Designing a small helical binder for a DUF3775 protein

How can a binder cover greasy side chains while also satisfying the charges beside them? That is the problem posed by this site on a DUF3775 domain-containing protein from Rhodobacterales, where aromatic rings and valines lie among glutamates, arginines and exposed loop backbone.

The target sequence is: MTEIASNKAEQVALMAREIERAEPELRAFIADMNEDEQAELVALVWTGRGVFEAEEFEQAVETARREKTTPTEDYLLATPNLAYDIEAGLEALGIDVTAAAEDVMGR

The starting binder, a 68-residue miniprotein, is: GPEEQKRILDEVSEQVRVNKEMLAKKPSLDDKVEAMLDIAIHKHGAPIADDPEFKELVRQRIREVLQQ

Folding the sequences together gives this model.
């Protein structure tokens, strides 16, 4: 995971835990990411779901980069377990979600 | 429409072929089908996500290609 900073992925997860309150903020946050960051975010979610294994992360990113008709924020915000999927994906990639979440909260 | 649906089904068939190696690692046909459906919904959006009948047709096409 090289384009999206892990703290951006954590911030998405934190907002998604509060989705009923945070949806407009979360939507704007995702929409403001560049295309490469958005592709990595989708790949992270797929890794968390087990669609791709952690070792296949670069393949997942390439798959997410393909041309699509739906904005990334629309796809992700329709995901019922977005926060869980992101956290599971970070864990599968060896990123400590507890320390990362505390960093975002500590700012 | 029917022309858009045919195009989507054809593209899904190709995506199954492109992802054969990843799909081979999954333990069941149902797991492979749901993985490909997730990828298809990301690519195509509302035509699949918001149409339960077409979503099932997409699943069936994925299954058919995997069983060839």
């Amino acid at each position: 995971m090289t384009e999206i900073a892990s703290n951006k992925a954590e911030q998405v997860a934190l907002m998604a835990r509060e989705i009923e309150r945070a949806e407009p903020e979360l939507r704007a946050f995702i929409a403001d990411m560049n295309e490469d960051e958005q592709a990595e975010l989708v790949a992270l979610v797929w890794t968390g779901r087990g669609v791709f294994e952690a070792e296949e992360f670069e393949q997942a990113v390439e798959t997410a980069r393909r041309e699509k008709t739906t904005p990334t924020e629309d796809y992700l915000l329709a995901t019922p377990n977005l926060a869980y999927d992101i956290e599971a994906g970070l864990e599968a990639l060896g990123i400590d979600v507890t320390a990362a979440a505390e960093d975002v909260m500590g700012r | 429409g029917p022309e858009e649906q045919k195009r989507i089904l054809d593209e899904v068939s190709e995506q199954v072929r492109v992802n054969k190696e990843m799909l081979a690692k999954k333990p069941s046909l149902d797991d492979k089908v749901e993985a490909m459906l997730d990828i298809a919904i990301h690519k195509h959006g509302a035509p699949i996500a918001d149409d339960p009948e077409f979503k099932e047709l997409v699943r069936q096409r994925i299954r058919e290609v995997l069983q060839q």

All structures and binding effects here come from computation, not measurement. Each candidate is made from the best design so far, called the template, and compared with it. Replacements are always in the binder.

Problem: Binder Asp38, in helix 2, forms a salt bridge with target Arg49 and touches Val51. Its neighbor Ile39 lies against target Trp46, Val51, Phe52 and Thr63. What follows from changing aspartate 38 to glutamate and isoleucine 39 to lysine?

Solution: A large loss is predicted, with no reliable placement of the binder. Putting a charge among greasy groups is a plausible cause, though the longer acid may also contribute.

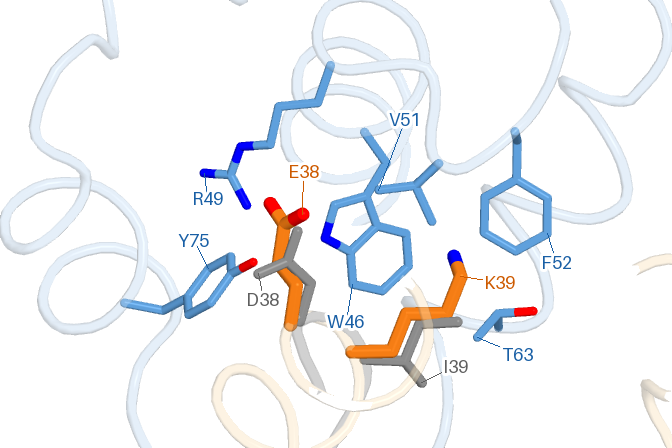
Glu38 and Lys39, overlaid on the template's pose near target Trp46, Arg49, Val51 and Phe52, with old side chains gray, new ones orange and target residues blue. Only one of the repeated predictions is pictured each time, with dashes for its possible hydrogen bonds; the text counts only contacts that most of the models share.

Problem: Binder Ala46, in helix 3, only grazes target Thr70, while Ile39 meets the aromatic patch. How does a candidate fare with isoleucine 39 to tyrosine and alanine 46 to phenylalanine?

Solution: It is predicted to bind far more weakly, and its position is uncertain. Either ring may be too bulky for the space available.

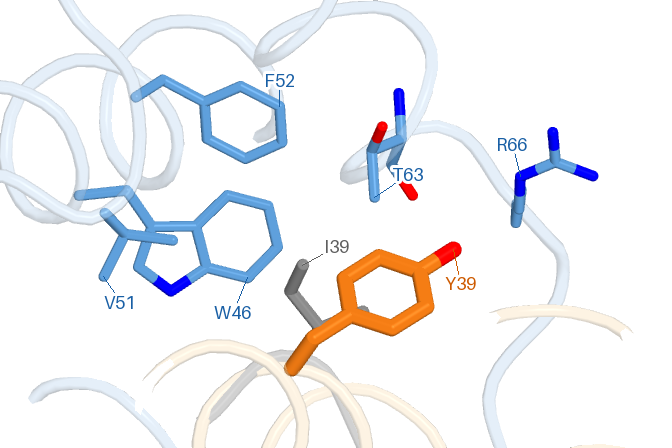
Tyr39, overlaid on the template's pose near target Trp46, Val51, Phe52 and Thr63.

Problem: In binder helix 2, Ala35 brushes target Val51 and Ile41 rests against target Tyr75. What about alanine 35 to valine with isoleucine 41 to leucine?

Solution: The predicted loss is large, and no dependable complex emerges. Both replacements stay hydrophobic, which suggests that shape matters, although the blame cannot be divided.

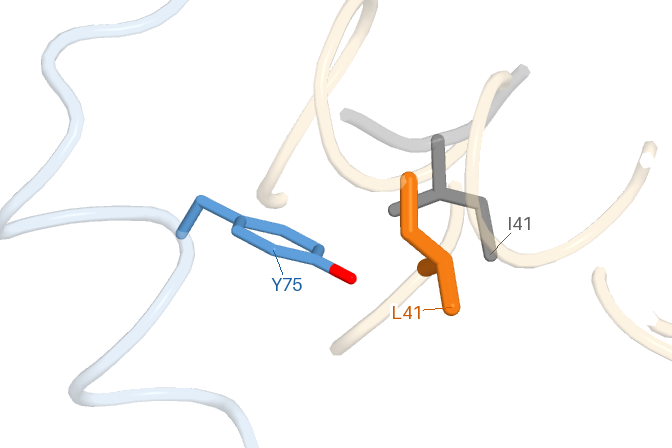
Isoleucine 41 to leucine, beside target Tyr75.

Problem: Binder Lys43, late in helix 2, makes a backbone-to-backbone hydrogen bond with target Thr69. What does lysine 43 to valine do?

Solution: This candidate is predicted to bind more weakly. Val43 still bonds to Thr69 through its backbone and touches target Glu67, so the contacts offer little explanation. Valine suits helices less well, and it removes a positive charge near that acid.

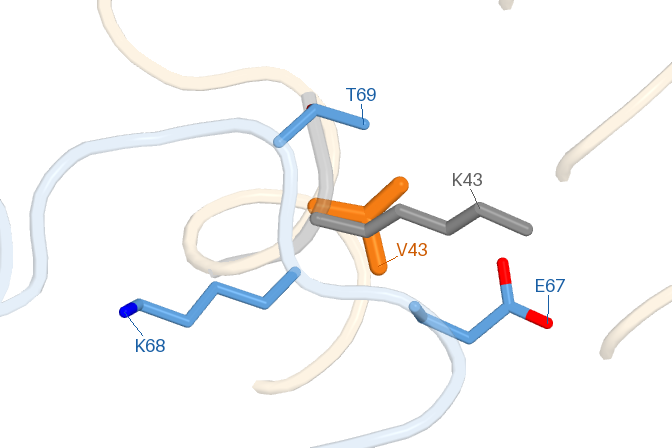
Lysine 43 to valine, with target Glu67, Lys68 and Thr69.

Problem: In binder helix 1, Gln15 lies against target Arg66, and Met22 against target Phe52 and Glu56. What is the effect of glutamine 15 to arginine plus methionine 22 to asparagine?

Solution: Predicted binding falls sharply, leaving no trustworthy arrangement. Arg15 may repel target Arg66, and the short, polar Asn22 is probably poor cover for a ring.

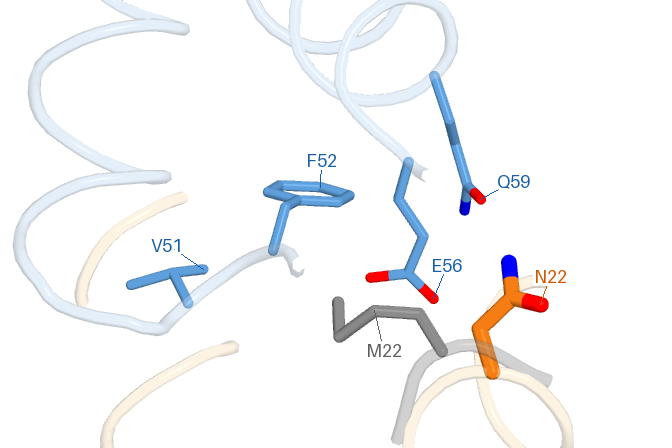
Asn22, overlaid on the template's pose near target Val51, Phe52, Glu56 and Gln59.

Problem: Binder Gln15 meets target Arg66, and Ala35 skims target Val51. How do glutamine 15 to asparagine and alanine 35 to tyrosine compare?

Solution: Together they bring a large predicted loss and an unresolved binding position. Tyrosine may crowd the interface, or the shorter amide may lose its reach.

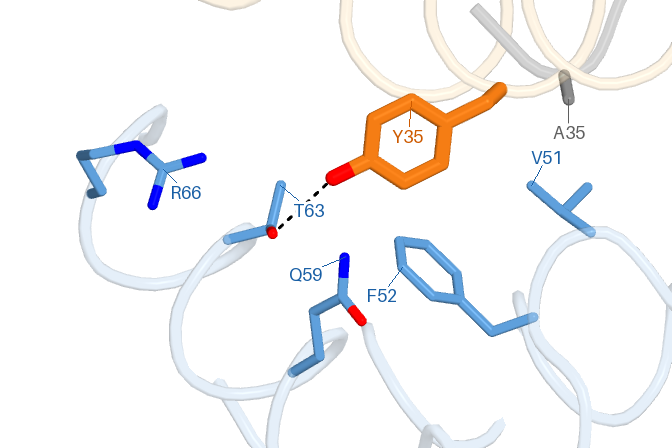
Alanine 35 to tyrosine, with target Val51, Phe52, Gln59, Thr63 and Arg66.

Problem: Binder Asp38 pairs with target Arg49, and Ile39 contacts target Trp46 and Phe52. What happens with aspartate 38 to isoleucine and isoleucine 39 to histidine?

Solution: Much weaker binding is predicted, without a credible docked structure. Isoleucine cannot form the salt bridge and histidine is more polar than the residue it replaces, so either could be responsible.

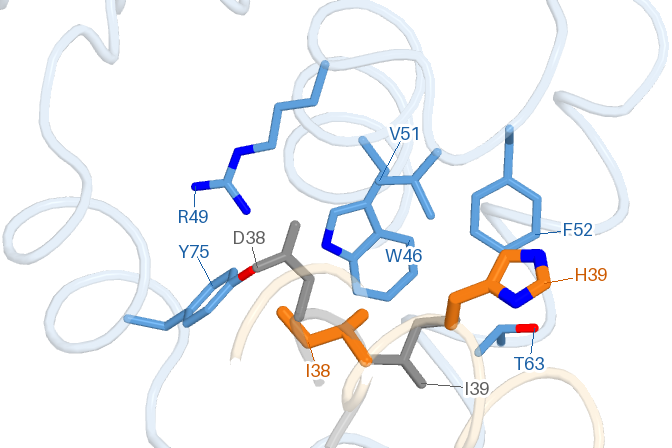
Aspartate 38 to isoleucine and isoleucine 39 to histidine, with target Trp46, Arg49, Val51 and Phe52.

Problem: Binder Gly45, in the loop after helix 2, lightly touches target Thr69 and Thr70. What does glycine 45 to alanine change?

Solution: The result is a predicted loss. Ala45 brushes only Thr70, a difference that explains little. The turn may need a backbone shape that glycine adopts more easily.

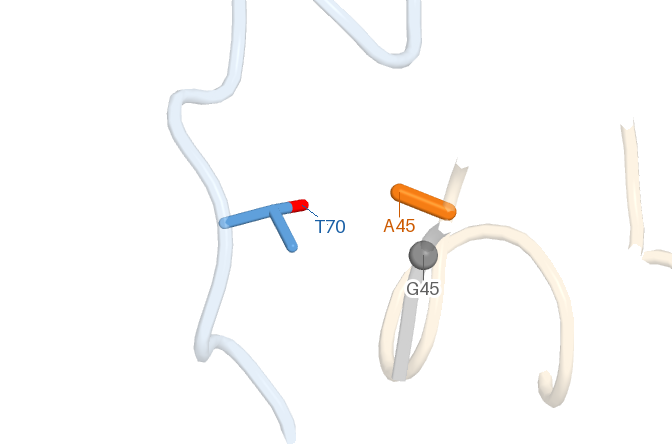
Glycine 45 to alanine, beside target Thr70.

Problem: Binder Met22 lies against target Phe52 and Glu56. How does methionine 22 to valine fare?

Solution: It is predicted to bind more weakly. Val22 touches target Phe52 and Gln59. Elsewhere, binder Gln15 and Asn19 gain hydrogen bonds to target Glu67, while binder Lys26 trades its hold on target Val51 for a salt bridge with Glu53. The shorter side chain may shift helix 1, at a cost these new bonds do not repay.

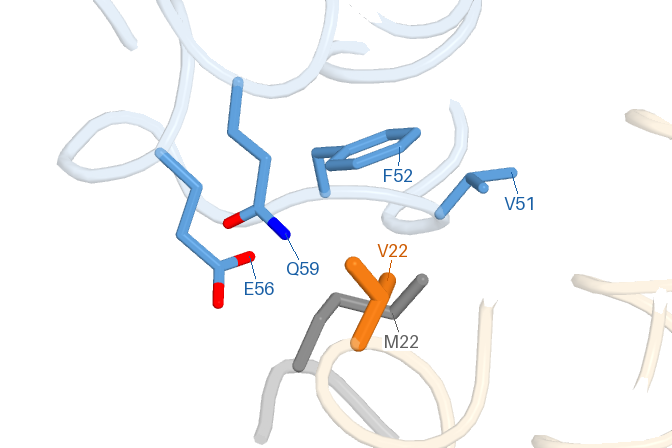
Methionine 22 to valine, with target Val51, Phe52, Glu56 and Gln59.

Problem: Binder Lys25, in helix 1, lies along target Glu56 and forms a salt bridge with it. What comes of lysine 25 to asparagine?

Solution: Binding weakens in the prediction. Asn25 hydrogen-bonds to Glu56, and binder Gln15 gains a bond to target Glu67, but neutral bonds apparently do not make up for the charge pair.

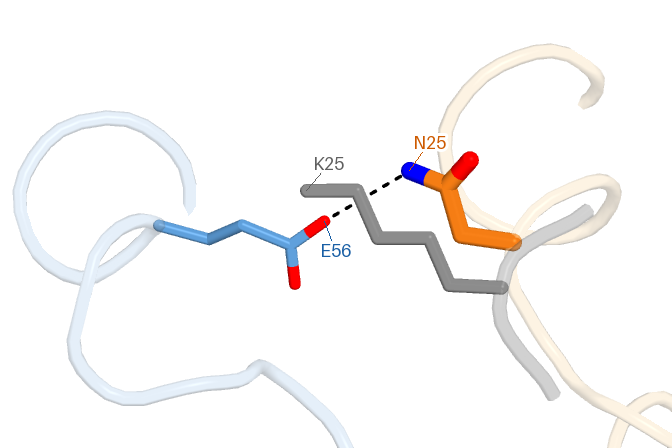
Lysine 25 to asparagine, beside target Glu56.

Problem: Binder His42, in helix 2, sits among target Val42, Trp46, Ala64, Lys68 and Tyr75. What is the effect of histidine 42 to phenylalanine?

Solution: This candidate is predicted to bind more tightly and becomes the template. Phe42 keeps those neighbors and adds target Glu67, to which binder Gln15 also gains a hydrogen bond. A nonpolar ring probably suits this largely greasy pocket because it buries no nitrogens needing partners.

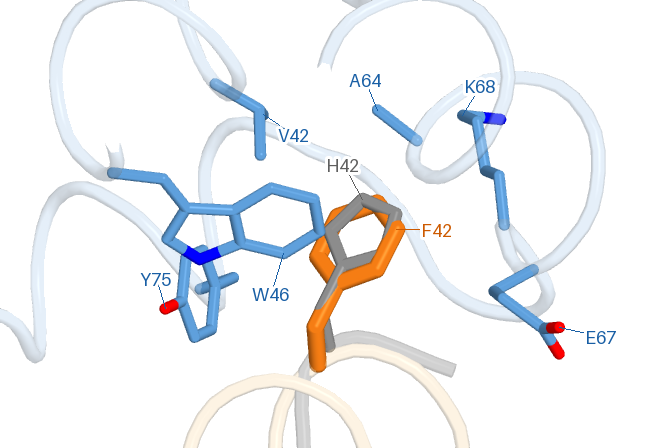
Histidine 42 to phenylalanine, with target Val42, Trp46, Ala64, Glu67, Lys68 and Tyr75.

Problem: In this template, binder Met22 contacts target Phe52, and Lys25 still pairs with target Glu56. What about methionine 22 to glutamine with lysine 25 to tyrosine?

Solution: A large predicted loss follows. Gln22 only skims Phe52 and nearby residues. Tyr25 touches target Glu53 and hydrogen-bonds to Glu56 and the Val51 backbone, but these additions seem not to offset the missing salt bridge and looser cover of the ring.

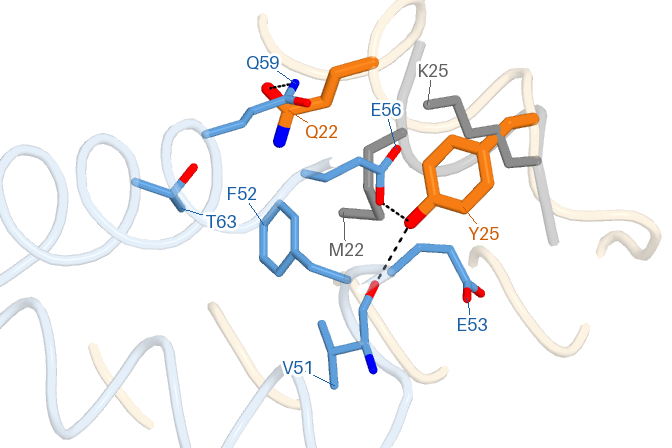
Methionine 22 to glutamine and lysine 25 to tyrosine, with target Val51, Phe52, Glu53 and Glu56.

Problem: Binder Lys26, in the loop after helix 1, hydrogen-bonds to the backbone of target Gly50 and Val51, rests against Val51 and pairs with Glu53. What does lysine 26 to valine do?

Solution: The candidate is predicted to bind far more weakly. Val26 makes no lasting target contact, probably because it lacks both lysine's reach and its charged, hydrogen-donating tip.

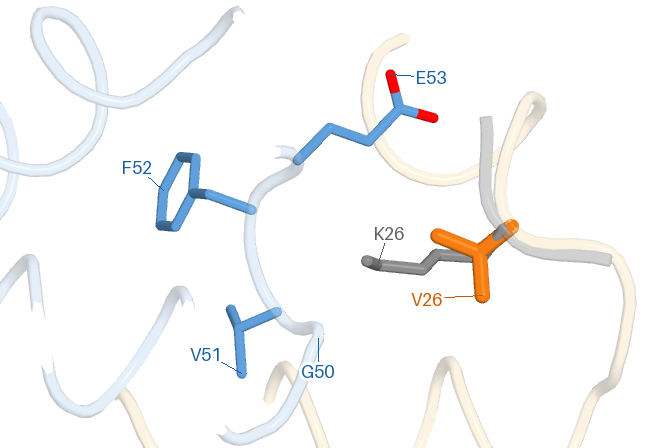
Lysine 26 to valine, with target Gly50, Val51, Phe52 and Glu53.

Problem: Binder Asn19, in helix 1, now grazes target Phe52, Thr63 and Arg66, while Phe42 occupies the pocket. How do asparagine 19 to glutamate and phenylalanine 42 to isoleucine fare?

Solution: Predicted binding drops steeply. Glu19 pairs with target Arg66 but sits near the like charge of Glu67. Ile42 gains a backbone bond to target Thr70 yet loses Ala64, Glu67 and Lys68. Repulsion and an underfilled pocket may both contribute.

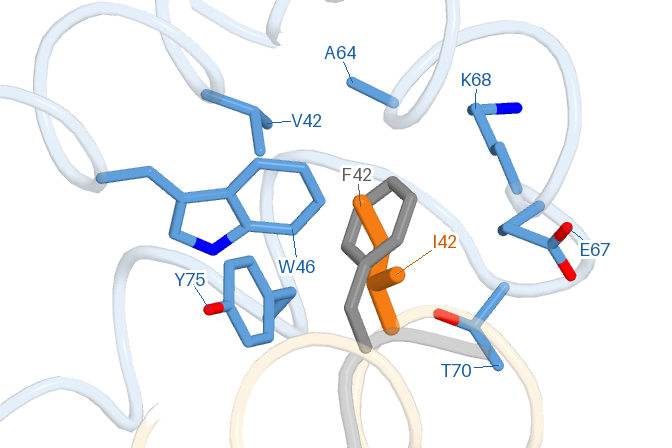
Phenylalanine 42 to isoleucine, with target Val42, Trp46, Ala64, Glu67, Lys68 and Tyr75.

Problem: Binder Asn19 lightly touches target Arg66, and Ala35 now rests against target Val51. What follows from asparagine 19 to lysine and alanine 35 to phenylalanine?

Solution: The pair gives a predicted loss. Lys19 bridges to target Glu67 but approaches the positive Arg66, and Phe35 touches target Val51 and Phe52. Binder Gln15 loses its Glu67 bond, while Lys26 gains target Glu56 but gives up its Gly50 bond and side-on contact with Val51. With opposite target charges adjacent, either charge at binder position 19 may be a compromise.

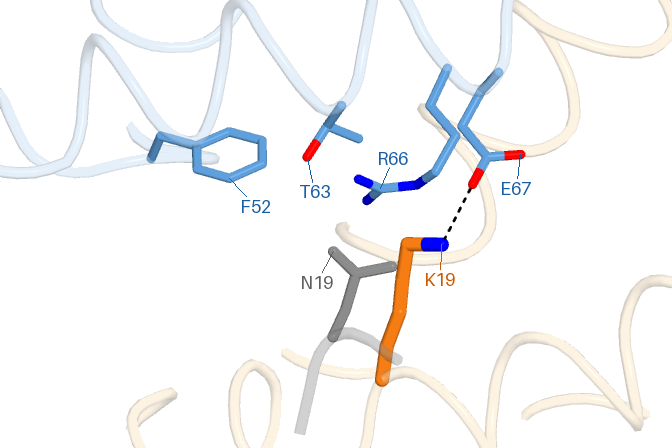
Asparagine 19 to lysine, with target Phe52, Thr63, Arg66 and Glu67.

Problem: Binder Gln15 touches and hydrogen-bonds to target Glu67, while binder Ala49, in helix 3, has no lasting target contact. What happens with glutamine 15 to isoleucine and alanine 49 to arginine?

Solution: There is a predicted gain, and both replacements enter the template. Ile15 stays against Glu67 without the hydrogen bond, and binder Arg49 reaches target Ala78. The added contact surface may help, but neither replacement is tested alone.

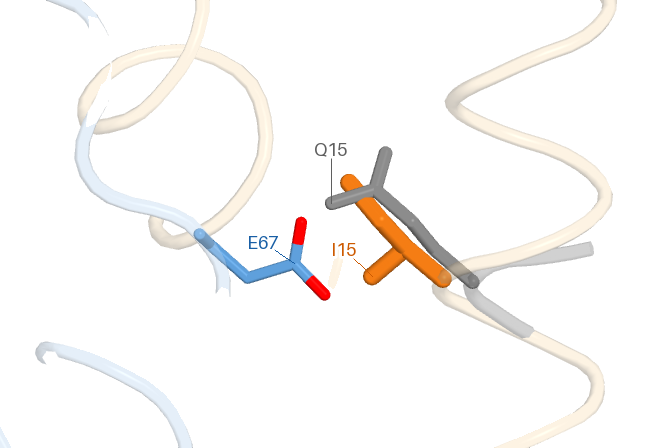
Glutamine 15 to isoleucine, beside target Glu67.

Problem: Binder Lys26 bonds to the backbone of target Gly50 and Val51, and Phe42 fills its pocket while making a backbone bond to target Thr70. What about lysine 26 to phenylalanine with phenylalanine 42 to leucine?

Solution: Far weaker binding is predicted. Phe26 touches Val51 but cannot donate those hydrogen bonds, and Leu42 keeps its contacts except target Glu67. Binder Lys25 picks up the Val51 backbone and Glu53, while Asp38 loses Val51. The missing Lys26 tip is a likely cause, though leucine may share the blame.

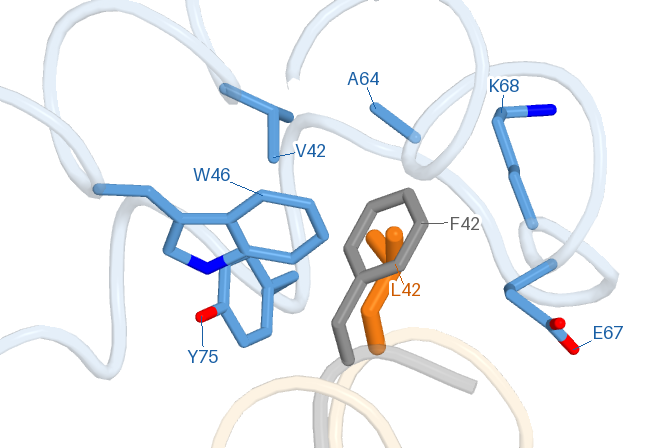
Phenylalanine 42 to leucine, with target Val42, Trp46, Ala64, Glu67, Lys68 and Tyr75.

The best design carries Ile15, Phe42 and Arg49. It is predicted to bind far more tightly than the starting binder, with a confidently modelled interface.

Its sequence is: GPEEQKRILDEVSEIVRVNKEMLAKKPSLDDKVEAMLDIAIFKHGAPIRDDPEFKELVRQRIREVLQQ

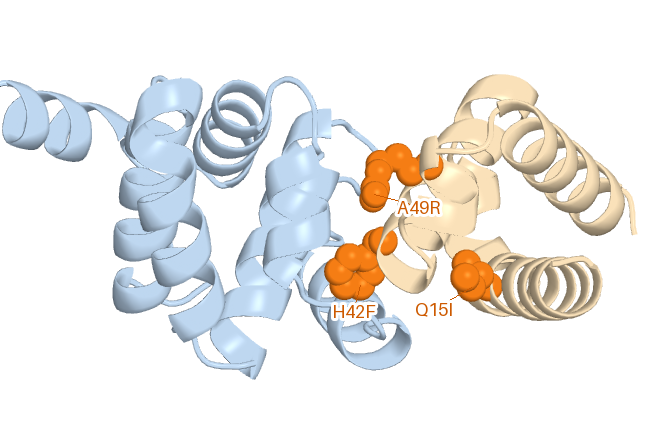
The final complex, with the target pale blue, the binder pale orange and side chains that differ from the start as orange spheres.

For this target, the predictions favor a hydrophobic center on binder helix 2: phenylalanine at 42 in the pocket formed by target Val42, Trp46 and Tyr75, isoleucine at 39 against Trp46 and Phe52, and isoleucine at 41 against Tyr75. A long, nonpolar methionine at 22 covers target Phe52. Around these, they favor lysine at 26 for the target's Gly50 and Val51 backbone, lysines at 25 and 43 for Glu56 and Glu67, and aspartate at 38 for target Arg49. Binder Ile15 and Arg49 are favored as a pair, and the evidence for 38, 39 and 41 also comes only from paired replacements.

The predictions argue against removing those lysines, shortening Met22 or swapping Gly45 for alanine. Less certainly, they discourage bulk at binder position 35, polar groups at 39, charge at 19 and aliphatic substitutes for the ring at 42.